Design review of a minibinder against RlpA

The target was the probable endolytic peptidoglycan transglycosylase RlpA from Myxococcia.

Target sequence: MTARRSRPLGRVALAVLLGAVAACSHAPRHAPDESPRRPSAEAPAASGEVGLASFYGKRFHGRRTASGARYDMNAMTCAHPRAPFGARLKVTDLENGRSVVVTVNDRGPFKRGRVVDLSRAAARKLGMIERGLARVRVERAD

Starting binder sequence: QFDISYEDFVKLAKKALENLSKEEMIELLRKMKKGEGKASPYTTMFMHYMLAEVLDDEEIDEFLE

This is the structural model for those sequences.
């Protein structure tokens, strides 16, 4: 007997996969709160947000980001979970003291403990390529 | 332009995947990779979420190859 639970719960995944939350979209009619200066994006505290930085793998070059722009490994950009697209962030490596300024054009990272994903150019300038991960402070620079 | 919060997105993505095996997630990733040229921003984010959930950094590079 095939249990109903053996049927994949792919309806939500299918809706996300097709980019058509519309198949499920009759449910959420309320727009997310779109206030441009959203206070619930409780800005990183005045001292900034601390966590791990990583950087995009080379194979991401040319692929779409969440902003709709394509990722350019040579541009000074980053992914951030909440900062608005176009925001400028100062990322400081807490081990070597170097800083870079990057523009947000993507969402993520999604791996635990990571607070920003840097373009390869930004990671190189920060001096973190060989380490792969860097402990950083992230603050608004604009 | 972006309608859903990061937190709400993660909540929905976790729900979508909660009953899928790793094999099913990889197969879904293969389908999403084929369509990525015309994917919406939400589909792009979901693919990237799944890559991070299922694969380590080296495996992601191999998958995107």
């Amino acid at each position: 007997m095939t249990a109903r639970r053996s049927r994949p719960l792919g309806r939500v995944a299918l809706a996300v996969l097709l980019g058509a939350v519309a198949a499920c979209s009759h449910a959420p009619r309320h727009a997310p709160d779109e206030s441009p200066r959203r206070p619930s994006a409780e800005a990183p505290a005045a001292s900034g947000e601390v966590g791990l930085a990583s950087f995009y793998g080379k194979r991401f070059h040319g692929r779409r980001t969440a902003s709709g722009a394509r990722y350019d490994m040579n541009a000074m950009t980053c992914a951030h979970p909440r900062a608005p697209f176009g925001a400028r962030l100062k990322v400081t490596d807490l081990e070597n003291g170097r800083s870079v300024v990057v523009t947000v054009n993507d969402r993520g990272p999604f791996k635990r403990g990571r607070v920003v994903d840097l373009s390869r150019a930004a990671a190189r300038k920060l001096g973190m390529i060989e380490r792969g991960l860097a402990r950083v402070r992230v603050e608004r620079a604009d | 332009q972006f309608d859903i919060s990061y937190e709400d997105f993660v909540k929905l993505a976790k729900k979508a995947l909660e009953n899928l095996s790793k094999e099913e997630m990889i197969e879904l990733l293969r389908k999403m990779k084929k369509g990525e040229g015309k994917a919406s921003p939400y589909t792009t984010m979901f693919m990237h979420y799944m890559l991070a959930e299922v694969l380590d950094d080296e495996e992601i590079d191999e998958f995107l190859e």

All structures and outcomes described here were computed predictions, and none was tested by experiment.

Mutant 1. There was reason to expect that E7N with D56N made binding much weaker than in the parent, the best design so far. Glu7, in the binder's first helix, had formed a salt bridge with target Arg82, while binder Asp56, in a loop, only grazed target Lys111. The mutant could not be placed reliably on the target. Both substitutions removed a negative charge near a basic residue, so their effects could not be separated.

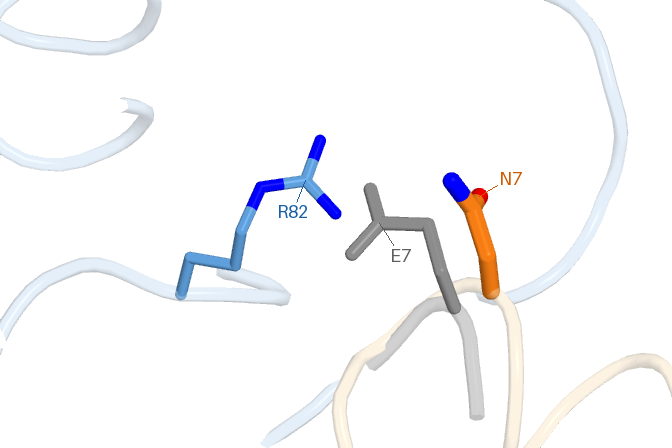
E7N beside target Arg82, with the old side chain in gray, the new one in orange and target residues in blue. Only one of the repeated predictions is pictured each time, with dashes for its possible hydrogen bonds; the text follows the consensus of the predictions, so the two can differ.

Mutant 2. The E36R mutant was set against the parent, and its predicted binding was far inferior. Glu36, in the binder's second helix, had paired with target Arg63. Reversing the charge probably turned that attraction into repulsion, and no dependable binding mode remained.

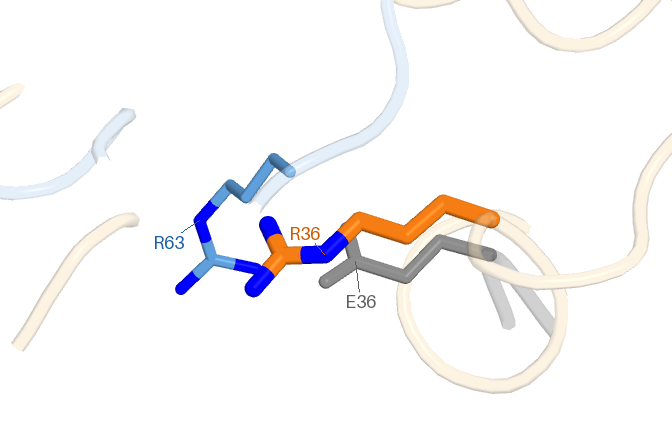
E36R and target Arg63, with the mutant overlaid on the parent's pose.

Mutant 3. When E7Q was applied, contact with the target was predicted to weaken greatly, and the binder's placement became uncertain. Glutamine nearly matches glutamate in size and can still hydrogen bond, but cannot form a salt bridge with target Arg82. This conservative substitution, made alone, suggested that the charge itself mattered at position 7.

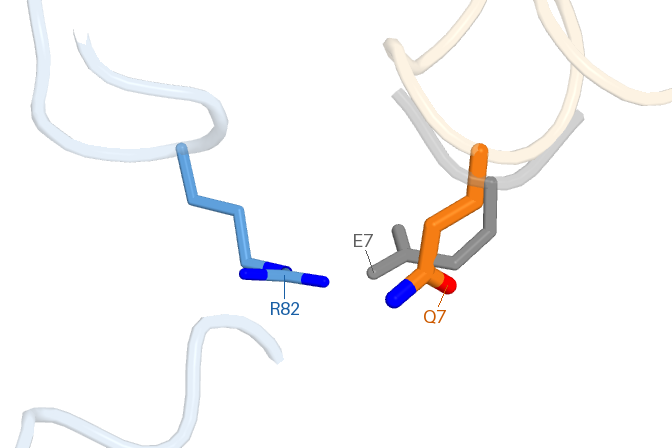
E7Q and target Arg82, with the mutant overlaid on the parent's pose.

Mutant 4. There was reason to expect that S40Y weakened binding substantially. Ser40 lay in a binder loop with no persistent target contact, so no lost interaction explained the mutant's poorly defined complex. A bulky ring may have crowded the interface or disturbed the loop.

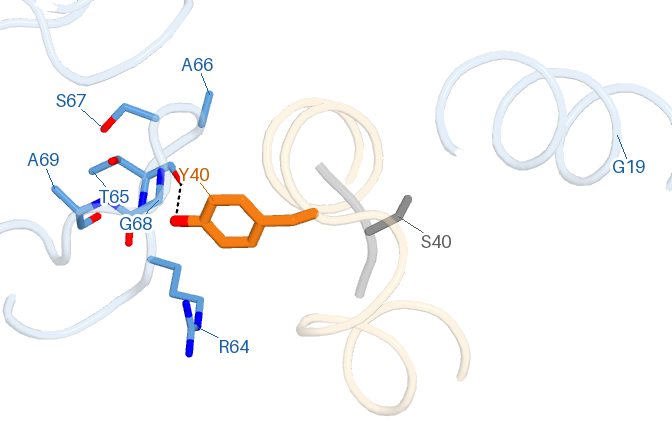
S40Y near target Gly19 and the stretch from Arg64 to Ala69.

Mutant 5. The D61N mutant was compared with the parent, and its modelled binding was far poorer. Asp61, in the binder's fourth helix, had rested against target Arg59. Asparagine kept the shape but gave no reliable pose. Although the parent showed no salt bridge here, a negative charge probably suited this basic stretch of the target.

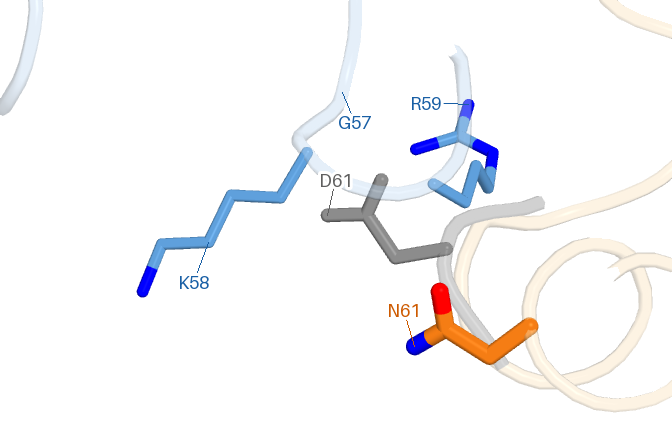
D61N beside target Gly57, Lys58 and Arg59.

Mutant 6. When E7M and L20M were applied, contact with the target was predicted to weaken sharply, leaving no credible arrangement of the pair. Methionine could not replace the salt bridge from binder Glu7 to target Arg82, a charge loss shared with E7N and E7Q. Binder Leu20, in a loop, had no lasting target contact, and its contribution was unresolved.

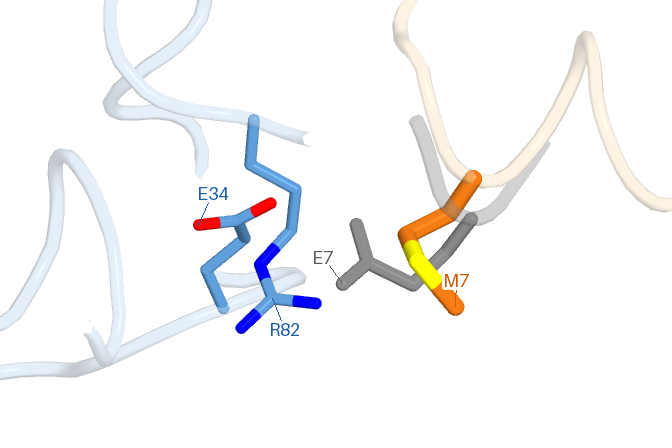
E7M with target Glu34 and Arg82.

Mutant 7. There was reason to expect that I4R with L51I made binding much weaker. Ile4, in the binder's opening loop, had no regular target contact, whereas Leu51, in its third helix, lay against target Phe60. The mutant had no well-defined position. Isoleucine branches close to the backbone and may have fitted the ring poorly, but the added positive charge could equally have been responsible.

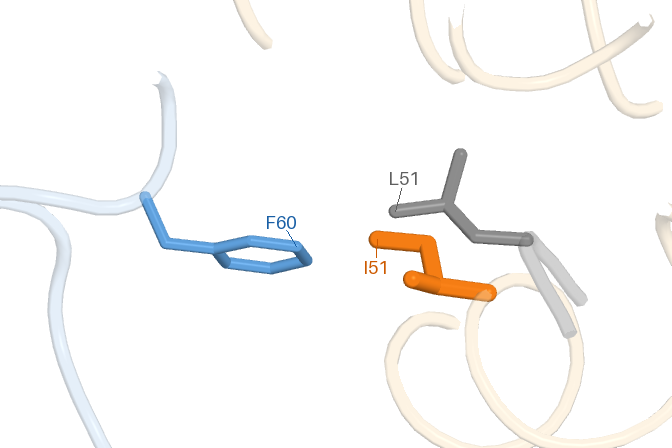
L51I and target Phe60, with the mutant overlaid on the parent's pose.

Mutant 8. The H48Y mutant was set against the parent, and its predicted binding was far inferior. His48, in the binder's third helix, had touched both Phe60 and Phe110 of the target. Tyrosine kept an aromatic ring, yet no trustworthy complex emerged, perhaps because the larger side chain did not fit the available space.

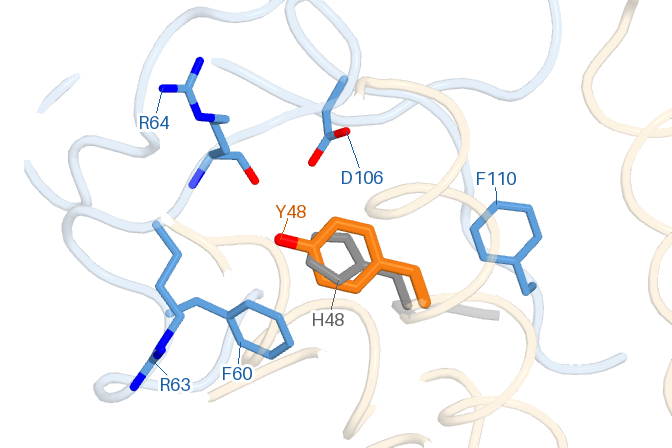
H48Y near target Phe60, Arg63, Arg64, Asp106 and Phe110, overlaid on the parent's pose.

Mutant 9. When F2L and L20P were applied, contact with the target was expected to weaken markedly. Phe2, near the binder's amino terminus, had covered target Ala66 and Phe85, while binder Leu20 made no consistent target contact. Leucine offered less surface than phenylalanine, and proline restricted the loop backbone. Either might have accounted for the mutant's uncertain placement.

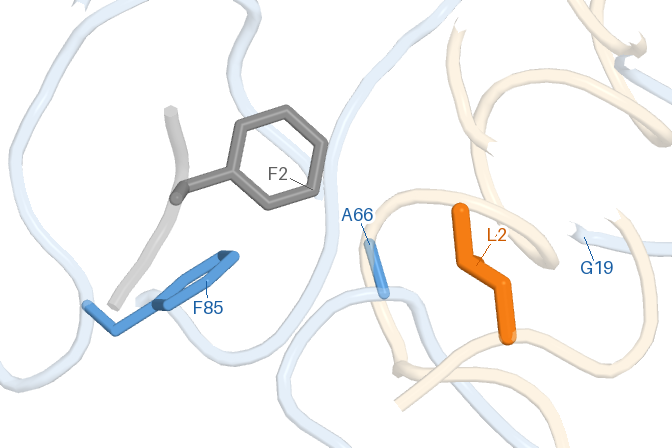
F2L near target Gly19, Ala66 and Phe85, overlaid on the parent's pose.

Mutant 10. There was reason to expect that A16V made binding weaker, although by less than the preceding substitutions. Ala16, in the binder's first helix, had sat against target Ala13, also helical. The mutant's pose was again unreliable. Valine is bulkier and less suited to helices, and may have disrupted a close approach that alanine allowed.

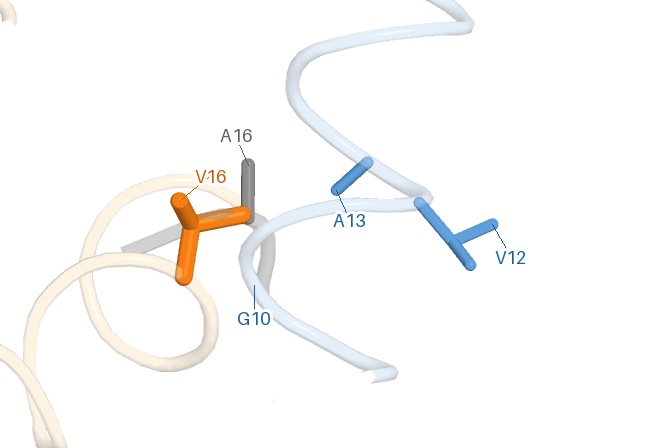
A16V beside target Gly10, Val12 and Ala13.

Mutant 11. The D3S and H48Q mutant was compared with the parent, and its computed binding was much poorer, with no settled orientation. Asp3, in the binder's opening loop, had only brushed target Pro32. Glutamine at position 48 removed the ring that met target Phe60 and Phe110. Together with H48Y, this hinted that histidine's particular shape mattered, although D3S could not be excluded.

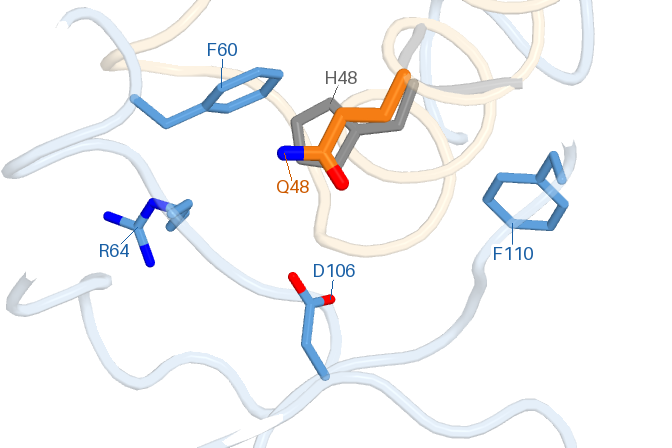
H48Q near target Phe60, Arg64, Asp106 and Phe110, overlaid on the parent's pose.

Mutant 12. When A52N was applied, contact with the target was predicted to weaken greatly. Ala52, in the binder's third helix, had nestled against target Phe110 and Lys111, with its backbone hydrogen bonded to the lysine. A larger, polar side chain probably did not fit so close an approach, and the mutant could not be positioned with confidence.

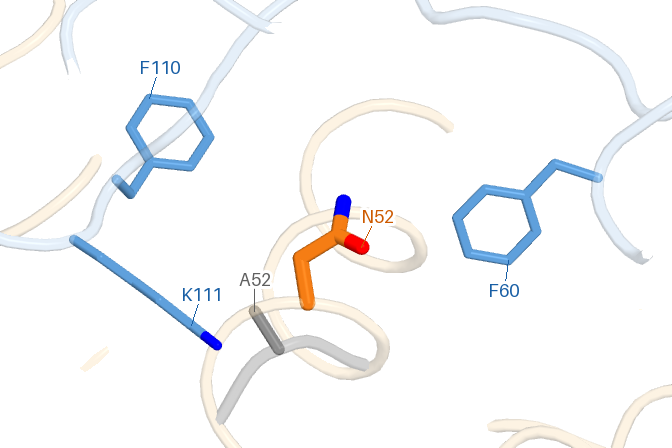
A52N beside target Phe60, Phe110 and Lys111.

Mutant 13. There was reason to expect that E65Y made binding far weaker. Glu65, the binder's terminal residue, had lain along target Arg59 and formed a salt bridge with it. Tyrosine can stack against arginine, but no convincing complex resulted, suggesting that a ring could not stand in for the acidic side chain.

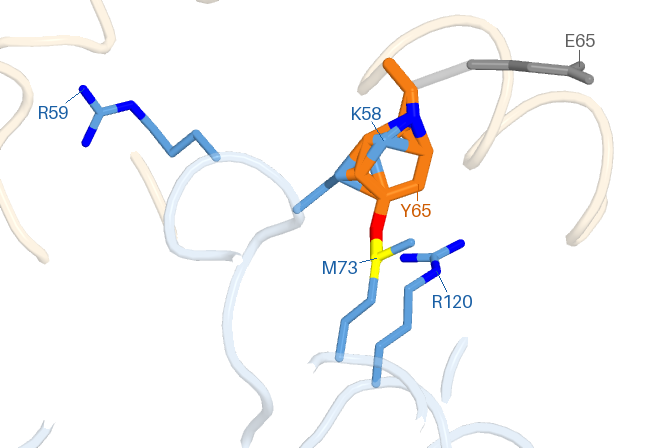
E65Y with target Lys58, Arg59, Met73 and Arg120.

Mutant 14. The Y6M and E65G mutant was set against the parent, and its predicted binding was far inferior. Tyr6, in the binder's first helix, had contacted target Pro81, Arg82 and Phe110 and hydrogen bonded to the backbone of Pro109. Methionine lacked its ring and hydroxyl, while glycine removed the side chain that paired with target Arg59. Either loss could have left the pose undetermined.

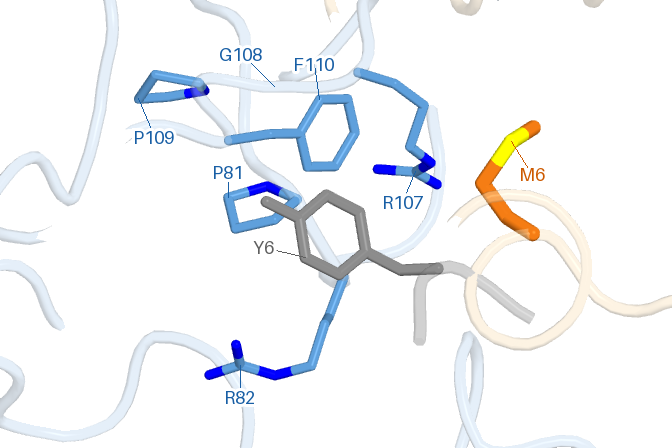
Y6M near target Pro81, Arg82 and the loop from Arg107 to Phe110.

Mutant 15. When L55R was applied, contact with the target was expected to weaken severely. Leu55, in the loop after the binder's third helix, had hydrogen bonded through its backbone to target Lys111. Arginine could in principle keep that bond, yet the mutant lacked a reliable binding mode. Repulsion from the lysine or a disturbed loop was a plausible cause.

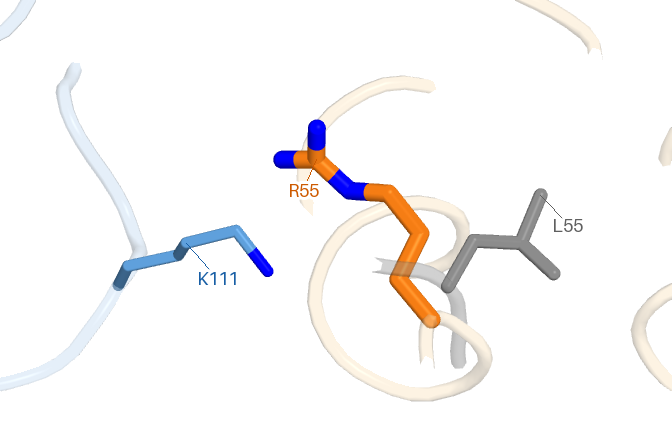
L55R and target Lys111, with the mutant overlaid on the parent's pose.

Mutant 16. There was reason to expect that L51M with D56E made binding stronger, and this mutant became the parent. Binder Met51 lay against target Phe60 as leucine had, and Glu56, like aspartate, only skimmed target Lys111. Elsewhere, binder Pro41 came to rest on target Ala66. Flexible methionine may have followed the ring more closely, and glutamate kept the negative charge, but the similar contacts did not reveal which substitution helped.

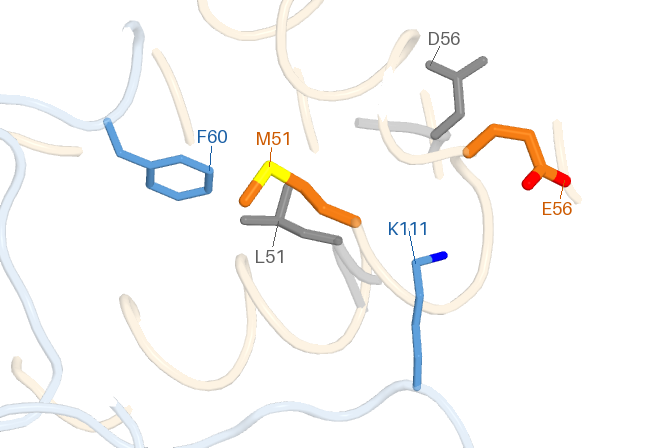
L51M and D56E with target Phe60 and Lys111.

Mutant 17. The L12W and G37E mutant was compared with this parent, and its predicted binding was superior, so both substitutions were carried forward. In the binder's first helix, Leu12 had grazed target Ala20, and Trp12 found no lasting partner. In its second helix, Gly37 had been only marginally in touch with target Arg64 in this parent. Glu37 made a backbone hydrogen bond to that residue and a salt bridge to target Arg70.

The binder also shifted, bringing its Thr44 against target Arg64 and its Lys33 near the like charge of target Arg63. Binder Pro41 left target Ala66, and binder His48 left target Phe110. The new salt bridge was a plausible source of the gain, but neither substitution was tried alone.

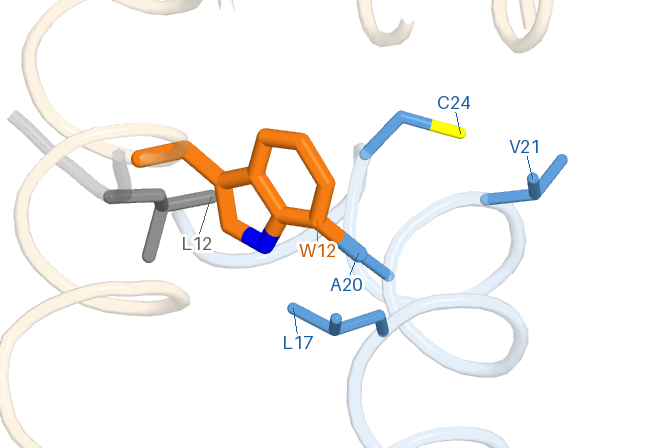
L12W near target Leu17, Ala20, Val21 and Cys24.

Mutant 18. When T44I was applied, contact with the target was predicted to strengthen, and the mutant became the parent. Thr44, in the binder's third helix, had touched target Arg64, whereas Ile44 reached both Arg64 and Thr65. Isoleucine kept threonine's branching and added nonpolar surface, which probably suited the hydrocarbon parts of these strand residues.

The pose moved again. The backbones of binder Glu36 and Ala39 gained hydrogen bonds to target Arg64, binder Trp12 met target Val16, and binder Glu24 lost contact with target Leu9. Some of the benefit may therefore have come from reseating the binder.

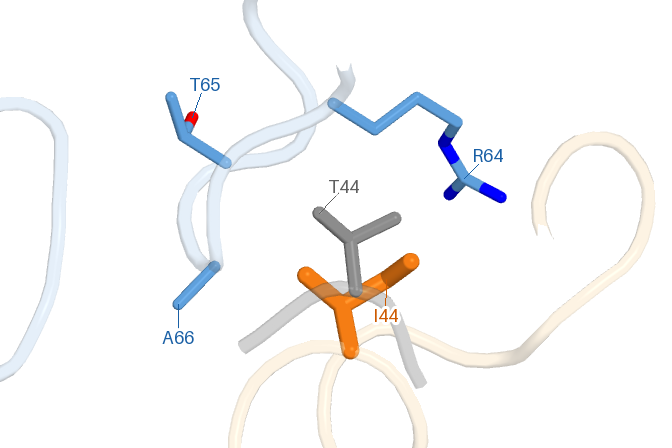
T44I beside target Arg64, Thr65 and Ala66.

Mutant 19. There was reason to expect that Y6F with H48L made binding much weaker, and the parent was retained. Binder Tyr6 had lain against target Pro81, Arg82 and Phe110, and binder His48 against target Phe60 and, once more, Phe110. The substitutions removed a hydroxyl and a polar ring, and left no dependable pose. Tyr6 showed no hydrogen bond in this parent, and earlier replacements of His48 had also fared badly, but the cause was not isolated.

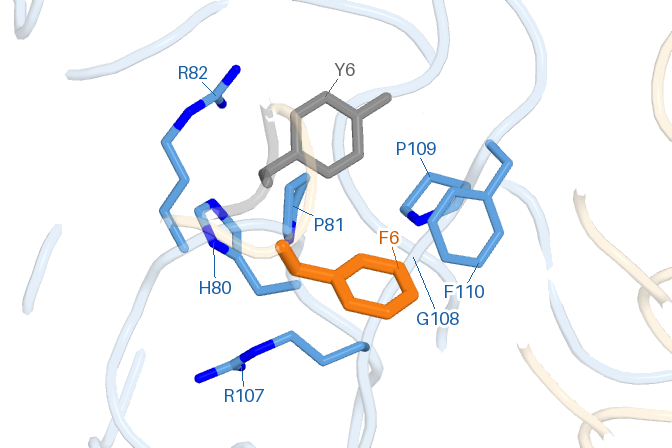
Y6F near target His80 to Arg82 and Arg107 to Phe110, overlaid on the parent's pose.

The best design was mutant 18, which carried L12W, G37E, T44I, L51M and D56E. It was predicted to bind far better than the starting design, with a confidently modelled interface.

Final binder sequence: QFDISYEDFVKWAKKALENLSKEEMIELLRKMKKGEEKASPYTIMFMHYMMAEVLEDEEIDEFLE

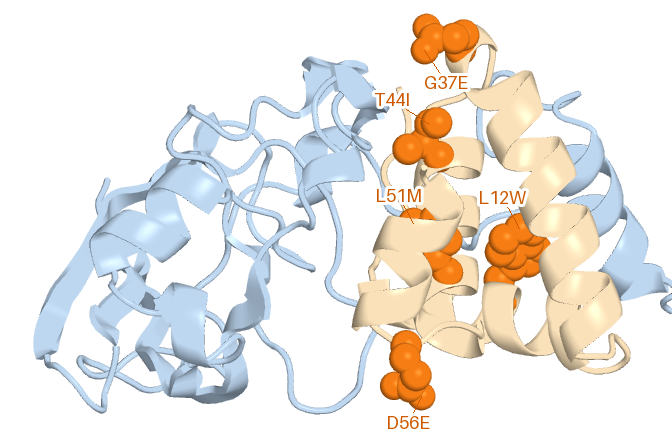
The final complex, with the target in pale blue, the binder in pale orange and side chains that differ from the start as orange spheres.

The predictions favored a binder that covered the target's Phe60 and Phe110 and met the surrounding arginines with acidic side chains. Binder Tyr6, Phe9, Met45, Tyr49 and Ala52 gathered around Phe110, while Met51, Ile60 and Leu64 covered Phe60, and His48 touched both. Single substitutions supported keeping histidine at 48 and small residues at 16 and 52. Tyrosine at 6 and methionine at 51 were supported only by paired substitutions.

Among the charges, the predictions favored binder Glu7 opposite target Arg82, Glu36 opposite Arg63, and Asp61 and Glu65 near Arg59, although Glu65 no longer formed a salt bridge in the final model. Binder Glu37 also paired with target Arg70, and Asp57 with Arg114, but neither was tested individually. Nonpolar isoleucine was preferred to threonine at binder position 44, against target Arg64 and Thr65. Binder Trp12, Leu28, Met32 and Phe46 supplied further hydrophobic contact with the target helix bearing Val12, Val16 and Leu17.

The predictions disfavored neutralizing or reversing the tested interface acids, placing arginine at binder position 55 near target Lys111, and adding bulk at binder positions 16, 40, 48 or 52. Even replacements as mild as E7Q and D61N carried large predicted losses.